Researcher: The target is a copper binding protein of the plastocyanin/azurin family, from Pseudomonadota.

Target sequence: MRTSRYWILLSLLIAGSSLADTVTVEIKGYQFIPEEVTVKPGDTVQWVNREKRQYHSVWFEELGEPESDYFFPGESTSRQFTQVGSFPYRCGPHPEMTGVVNVEE

Starting minibinder: QKTIRERLEELYKKALRNPDSPKYRKYIELYLEFIKKDPNFKSLDDLLSIPEGREFLRQTGKIFKNDREIQREFPEIFQ

Backbone model:
Amino acid sequence: MRTSRYWILLSLLIAGSSLADTVTVEIKGYQFIPEEVTVKPGDTVQWVNREKRQYHSVWFEELGEPESDYFFPGESTSRQFTQVGSFPYRCGPHPEMTGVVNVEE
Amino acid sequence: QKTIRERLEELYKKALRNPDSPKYRKYIELYLEFIKKDPNFKSLDDLLSIPEGREFLRQTGKIFKNDREIQREFPEIFQ
Repeated sequence: MRTSRYWILLSLLIAGSSLADTVTVEIKGYQFIPEEVTVKPGDTVQWVNREKRQYHSVWFEELGEPESDYFFPGESTSRQFTQVGSFPYRCGPHPEMTGVVNVEE
Repeated sequence: QKTIRERLEELYKKALRNPDSPKYRKYIELYLEFIKKDPNFKSLDDLLSIPEGREFLRQTGKIFKNDREIQREFPEIFQ
């Protein structure tokens, strides 16, 4: 007599984690490209400087966050977004350089 | 036409004339630390090719980030 009391925990769904992505915003010609990007909660945005010489920064000034460090061509900065919402930002040295990260389910 | 090295030195001389300013004192300290190693550069491209040169320019930009008058006076440094 085999007592089959071992339950296979198939109800333990390893929820296929919605994998977090990294989305790239390029910086060239004193512009964030694309200027507006939409990501999901958990995603990371990476800004990559593609200028010839100019450093830039990313500053979520309206959110009261500190400005990122300055980064030169070939350098980058990143931020993870975990909350749904609209996140406008600018370059610190160049206030007319603006962008938006939209975080949507 | 003045080199980036000459403009950085001119800013240093200006900083020496403003001893009560915290940002000028920071620049004096930064400049002396960088220059004492006698780095080999003449152009901005030379300076940017050196990791220490990038860091020097980054910190210089941070020191004067809110000083538009200095930034306009030294556009070669602050772009």

Modeller: All structures and changes in binding here are predicted, not measured.

Researcher: What comes of lysine in place of the binder's Asp45, together with arginine in place of Gln79?

Modeller: Predicted affinity falls. Asp45 forms a salt bridge with target Arg53, while Gln79 grazes target Tyr30, Gln54 and His94. The variant has no reliable pose. Lysine may repel Arg53, but this step cannot separate the mutations.

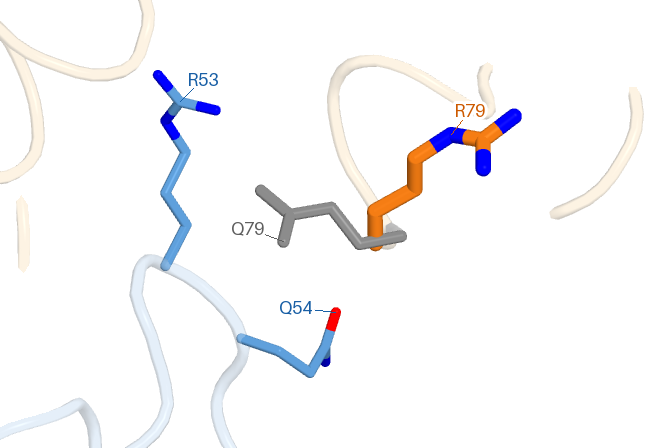
Arginine (orange) in place of Gln79 (gray), overlaid on the parent's pose, with target Arg53 and Gln54 in blue. Here and below, any dashes link polar atoms that lie close in one sampled model; only those that persist from model to model count as bonds in the text.

Researcher: And serine in place of Phe78, in helix 5?

Modeller: That is expected to be a weaker binder. The ring only brushes target Gln54 and Tyr55, yet without it the binder's placement is uncertain. Such light contacts hardly explain the loss.

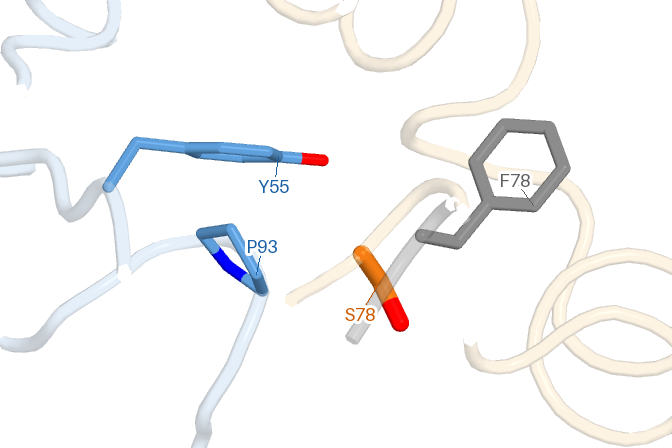
Serine in place of Phe78, with target Tyr55 and Pro93.

Researcher: What about phenylalanine in place of Lys62, in helix 4?

Modeller: It underperforms the parent in silico. Lys62 pairs with target Asp69 and rests against target Tyr70. A ring cannot supply that charge, which may be why no dependable pose emerges.

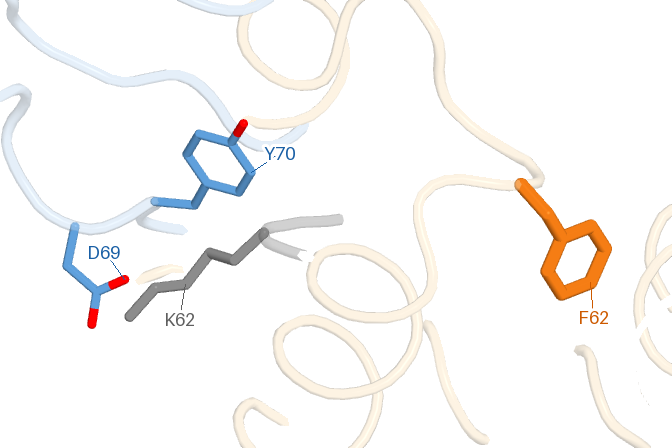
Phenylalanine in place of Lys62, overlaid on the parent's pose, with target Asp69 and Tyr70.

Researcher: Tyrosine in place of Arg58, on the same helix?

Modeller: Predicted binding is reduced. On the target, Arg58 hydrogen-bonds to the Tyr70 backbone, lies against Tyr70 and Phe72, and forms a salt bridge with Glu75. Neutral tyrosine probably cannot combine these roles, and the pose becomes uncertain.

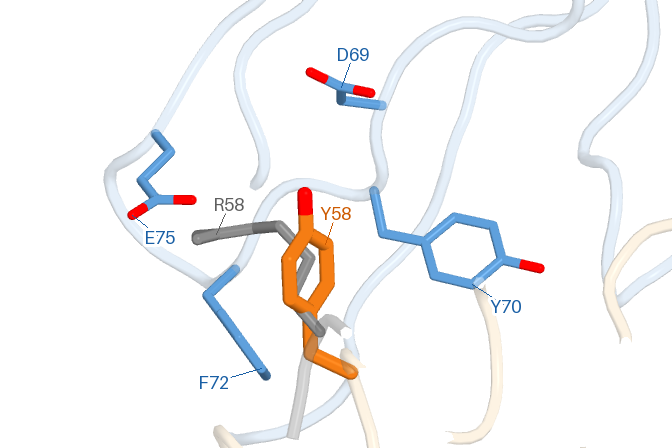
Tyrosine in place of Arg58, with target Asp69, Tyr70, Phe72 and Glu75.

Researcher: How does isoleucine in place of Lys14, in helix 1, fare?

Modeller: Predicted affinity rises, and this variant becomes the parent. Neither residue keeps contact with the target. Binder Asp45 gains packing against target Arg53, so the effect may be indirect, though its route is unclear.

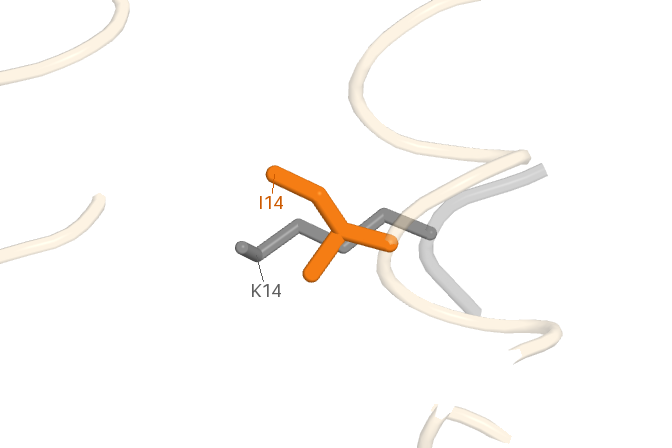
Isoleucine in place of Lys14, with no target residue near enough to draw.

Researcher: On this new parent, what does serine in place of Phe78 do?

Modeller: It is predicted to bind far worse. Again a ring that skims target Gln54 and Tyr55 is removed, and no clear pose remains. Its bulk might help position helix 5.

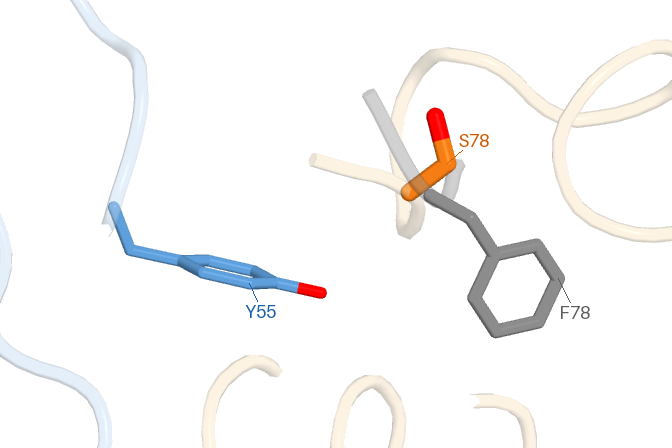
Serine in place of Phe78, with target Tyr55.

Researcher: Asparagine in place of Arg54, in helix 4?

Modeller: Predicted affinity falls sharply. Arg54 lies against target Phe72, hydrogen-bonds to the backbone of target Pro73 and pairs with target Glu75. The variant cannot be placed reliably, plausibly because asparagine lacks both the reach and the charge.

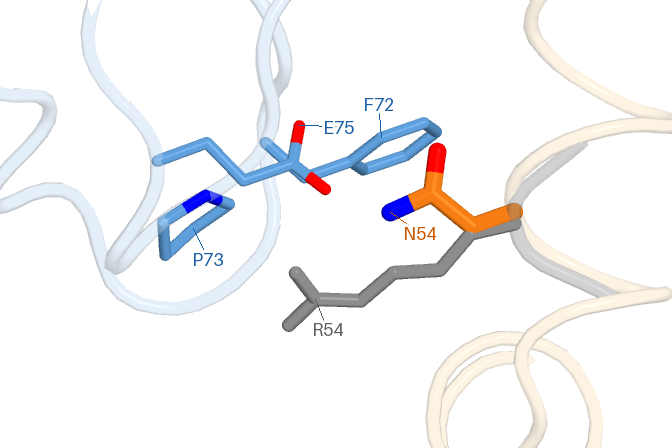
Asparagine in place of Arg54, overlaid on the parent's pose, with target Phe72, Pro73 and Glu75.

Researcher: And phenylalanine in place of Ile77, in helix 5?

Modeller: Predicted binding is essentially unchanged, so the parent stays. Either side chain just grazes target Tyr55. Elsewhere, Asp45 and Leu57 lose their packing against target Arg53 and Phe72 respectively, and Arg54 loses its bond to target Pro73.

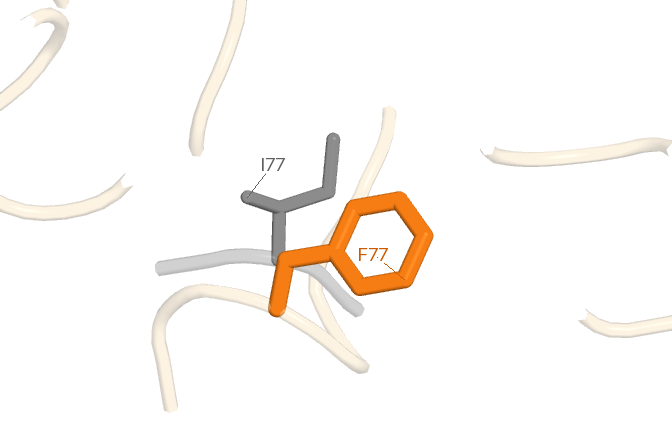
Phenylalanine in place of Ile77, with no target residue near enough to draw.

Researcher: What about lysine in place of Arg54 with phenylalanine in place of Arg58?

Modeller: The result is expected to be a much weaker binder. Both arginines engage target Phe72, Glu75 and the nearby backbone, whereas the variant has no trustworthy pose. Lysine keeps the charge but lacks arginine's flat, hydrogen-bonding head, and phenylalanine is uncharged. Either could be responsible.

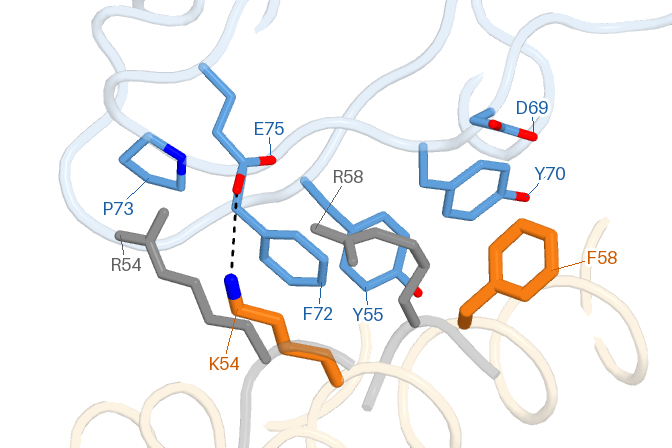
Lysine in place of Arg54 and phenylalanine in place of Arg58, with target residues including Tyr70, Phe72 and Glu75.

Researcher: Tyrosine in place of Gly61, in helix 4?

Modeller: Predicted affinity holds about level, and the mutation is not kept. Glycine scarcely reaches target Tyr55 and Tyr70, while tyrosine packs against both and target Phe72. Losses may offset this: Leu44 leaves target Arg53, and Arg54's bond to target Pro73 disappears.

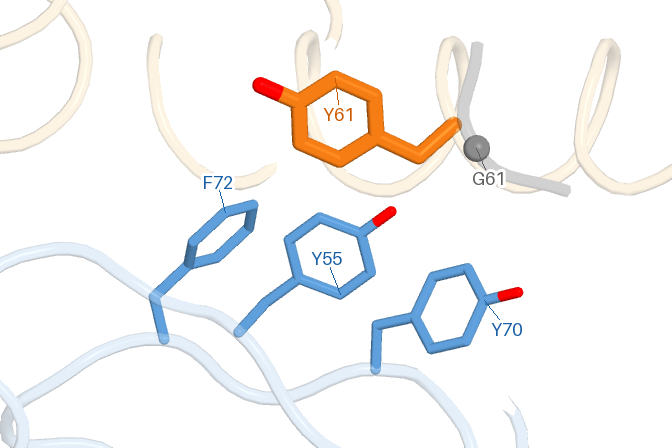
Tyrosine in place of Gly61, with target Tyr55, Tyr70 and Phe72.

Researcher: How about asparagine in place of Lys65, in a loop?

Modeller: It is predicted to bind worse. Lys65 forms a salt bridge with target Glu67, which a neutral amide cannot do. That loss probably contributes to the variant's uncertain placement.

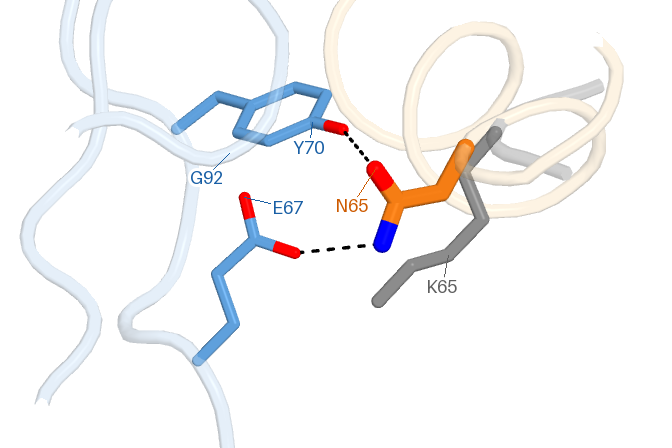
Asparagine in place of Lys65, with target Glu67, Tyr70 and Gly92.

Researcher: Phenylalanine in place of Arg54?

Modeller: Predicted binding is greatly reduced, with no settled pose. A ring could in principle meet target Phe72, but cannot pair with target Glu75. Like asparagine here, it suggests that the long, positive side chain matters.

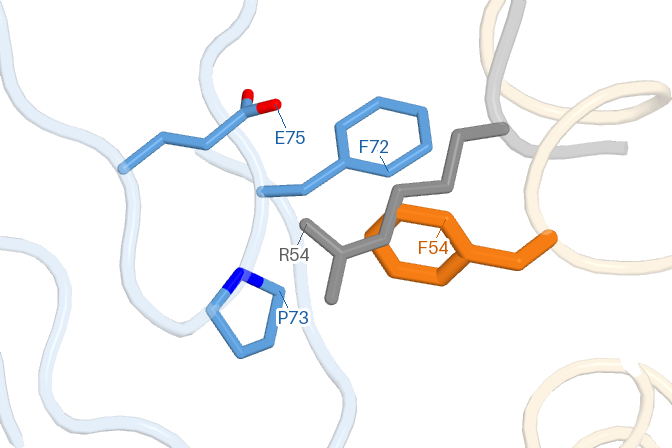
Phenylalanine in place of Arg54, with target Phe72, Pro73 and Glu75.

Researcher: What follows from glutamate in place of Arg58 plus histidine in place of Lys62?

Modeller: This variant badly underperforms in silico and has no reliable placement. The original residues pair with target Glu75 and Asp69 respectively. Glutamate likely repels that acidic patch, and histidine is mostly neutral, but their separate costs are unknown.

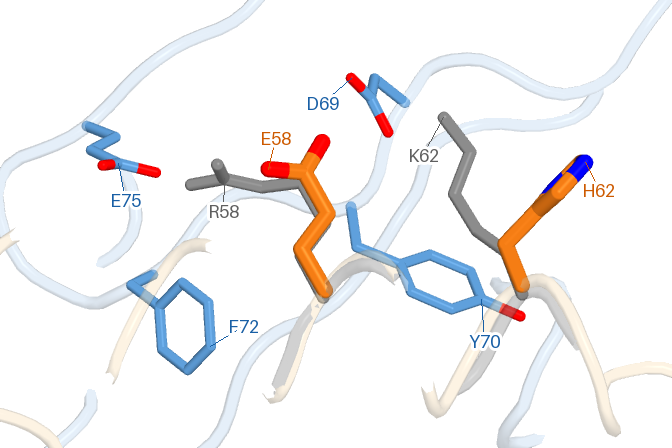
Glutamate in place of Arg58 and histidine in place of Lys62, overlaid on the parent's pose, with target Asp69, Tyr70, Phe72 and Glu75.

Researcher: And glutamine in place of Pro75, in helix 5?

Modeller: Predicted affinity rises sharply, making this the parent. Proline has no lasting target contact, whereas glutamine lightly meets target Gln54, Pro93 and His94. Binder Phe74 now settles against target Tyr55, and Phe78 against target Arg53 and Gln54, although Asp45's packing and Arg54's bond to the target backbone go. Removing proline's backbone constraint may let helix 5 sit better.

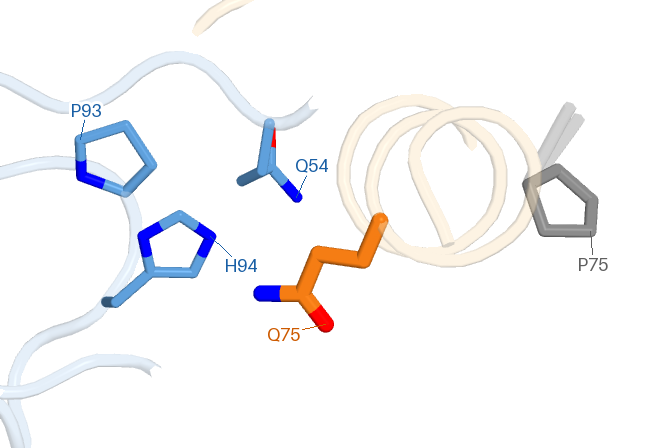
Glutamine in place of Pro75, with the old binder overlaid on the new pose beside target Gln54, Pro93 and His94.

Researcher: Serine in place of Asp45, along with lysine in place of Leu57?

Modeller: That is predicted to bind much worse. In the parent, Asp45 pairs with target Arg53 and Leu57 leans on target Phe72; the variant's pose is unresolved. A charge at that hydrophobic contact could be costly, though this step isolates neither mutation.

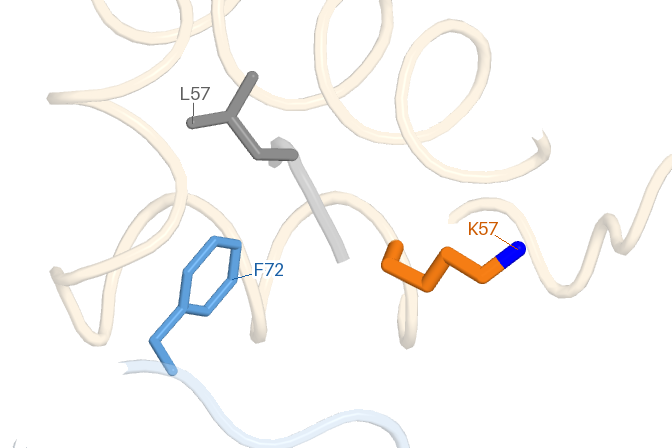
Lysine in place of Leu57, overlaid on the parent's pose, with target Phe72.

Researcher: What about tyrosine in place of Asp45, in helix 3?

Modeller: Predicted binding is about the same, and the parent is retained. The salt bridge to target Arg53 vanishes and tyrosine finds no steady partner, so that bridge appears dispensable here.

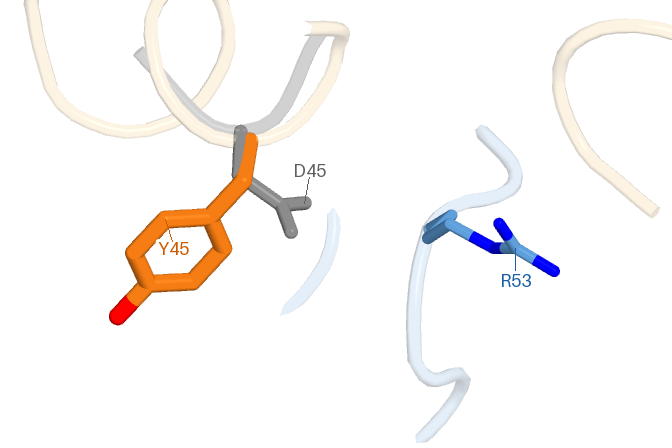
Tyrosine in place of Asp45, with target Arg53.

Researcher: Arginine in place of Glu6, with leucine in place of Gly61?

Modeller: Predicted binding is improved, and both are kept. Position 6, in helix 1, has no steady target contact either way. Leucine fits against target Tyr55, Tyr70 and Phe72, where glycine offers little. Arg54 gains packing against target Glu75, while Arg58 and Lys62 lose theirs against target Tyr70, as does Phe74 against target Tyr55. Leucine is a plausible contributor, but tyrosine reaches the same rings without benefit in an earlier parent, and Arg6 may also matter.

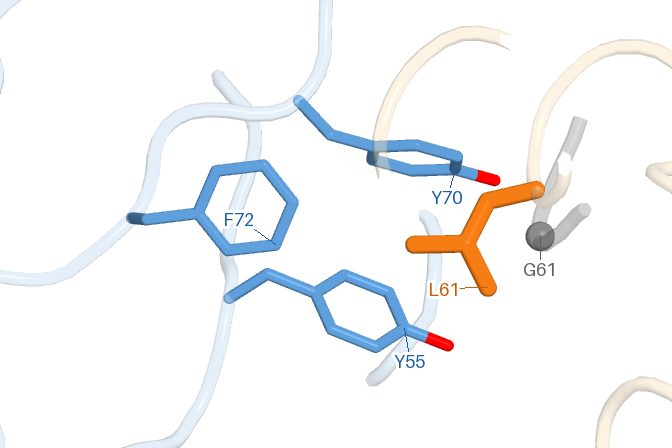
Leucine in place of Gly61, with target Tyr55, Tyr70 and Phe72.

Researcher: Which design is best overall?

Modeller: The one carrying Arg6, Ile14, Leu61 and Gln75. It is expected to be a far stronger binder than the starting design, and its interface is modelled with confidence.

Its sequence: QKTIRRRLEELYKIALRNPDSPKYRKYIELYLEFIKKDPNFKSLDDLLSIPEGREFLRQTLKIFKNDREIQREFQEIFQ

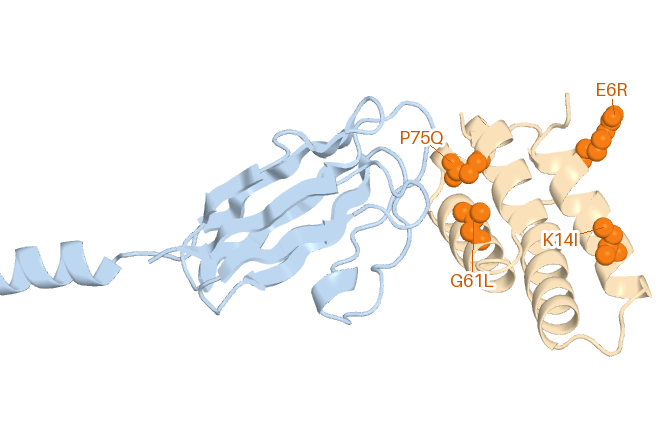
The final complex, with the target pale blue, the binder pale orange and side chains that differ from the start as orange spheres.

Researcher: So what does this target want from a binder?

Modeller: The predictions favor long, positive side chains facing its acidic residues: Arg54 and Arg58 at target Glu75, Lys62 at target Asp69, and Lys65 at target Glu67. The arginines also cover target Phe72, and Arg58 bonds to the backbone of target Tyr70.

They also favor hydrophobic packing around target Phe72, supplied by binder Leu48, Leu57, Leu61 and Phe78, with Leu44 and Leu48 against target Arg53. At binder position 75, glutamine is preferred to proline, and in the final model it hydrogen-bonds to target Gln54, Tyr55 and His94.

They argue against neutralizing or reversing those positive charges, shrinking Phe78 to serine and, less certainly, charging position 57. Extra aromatic bulk at binder positions 45, 61 or 77 brings no predicted gain.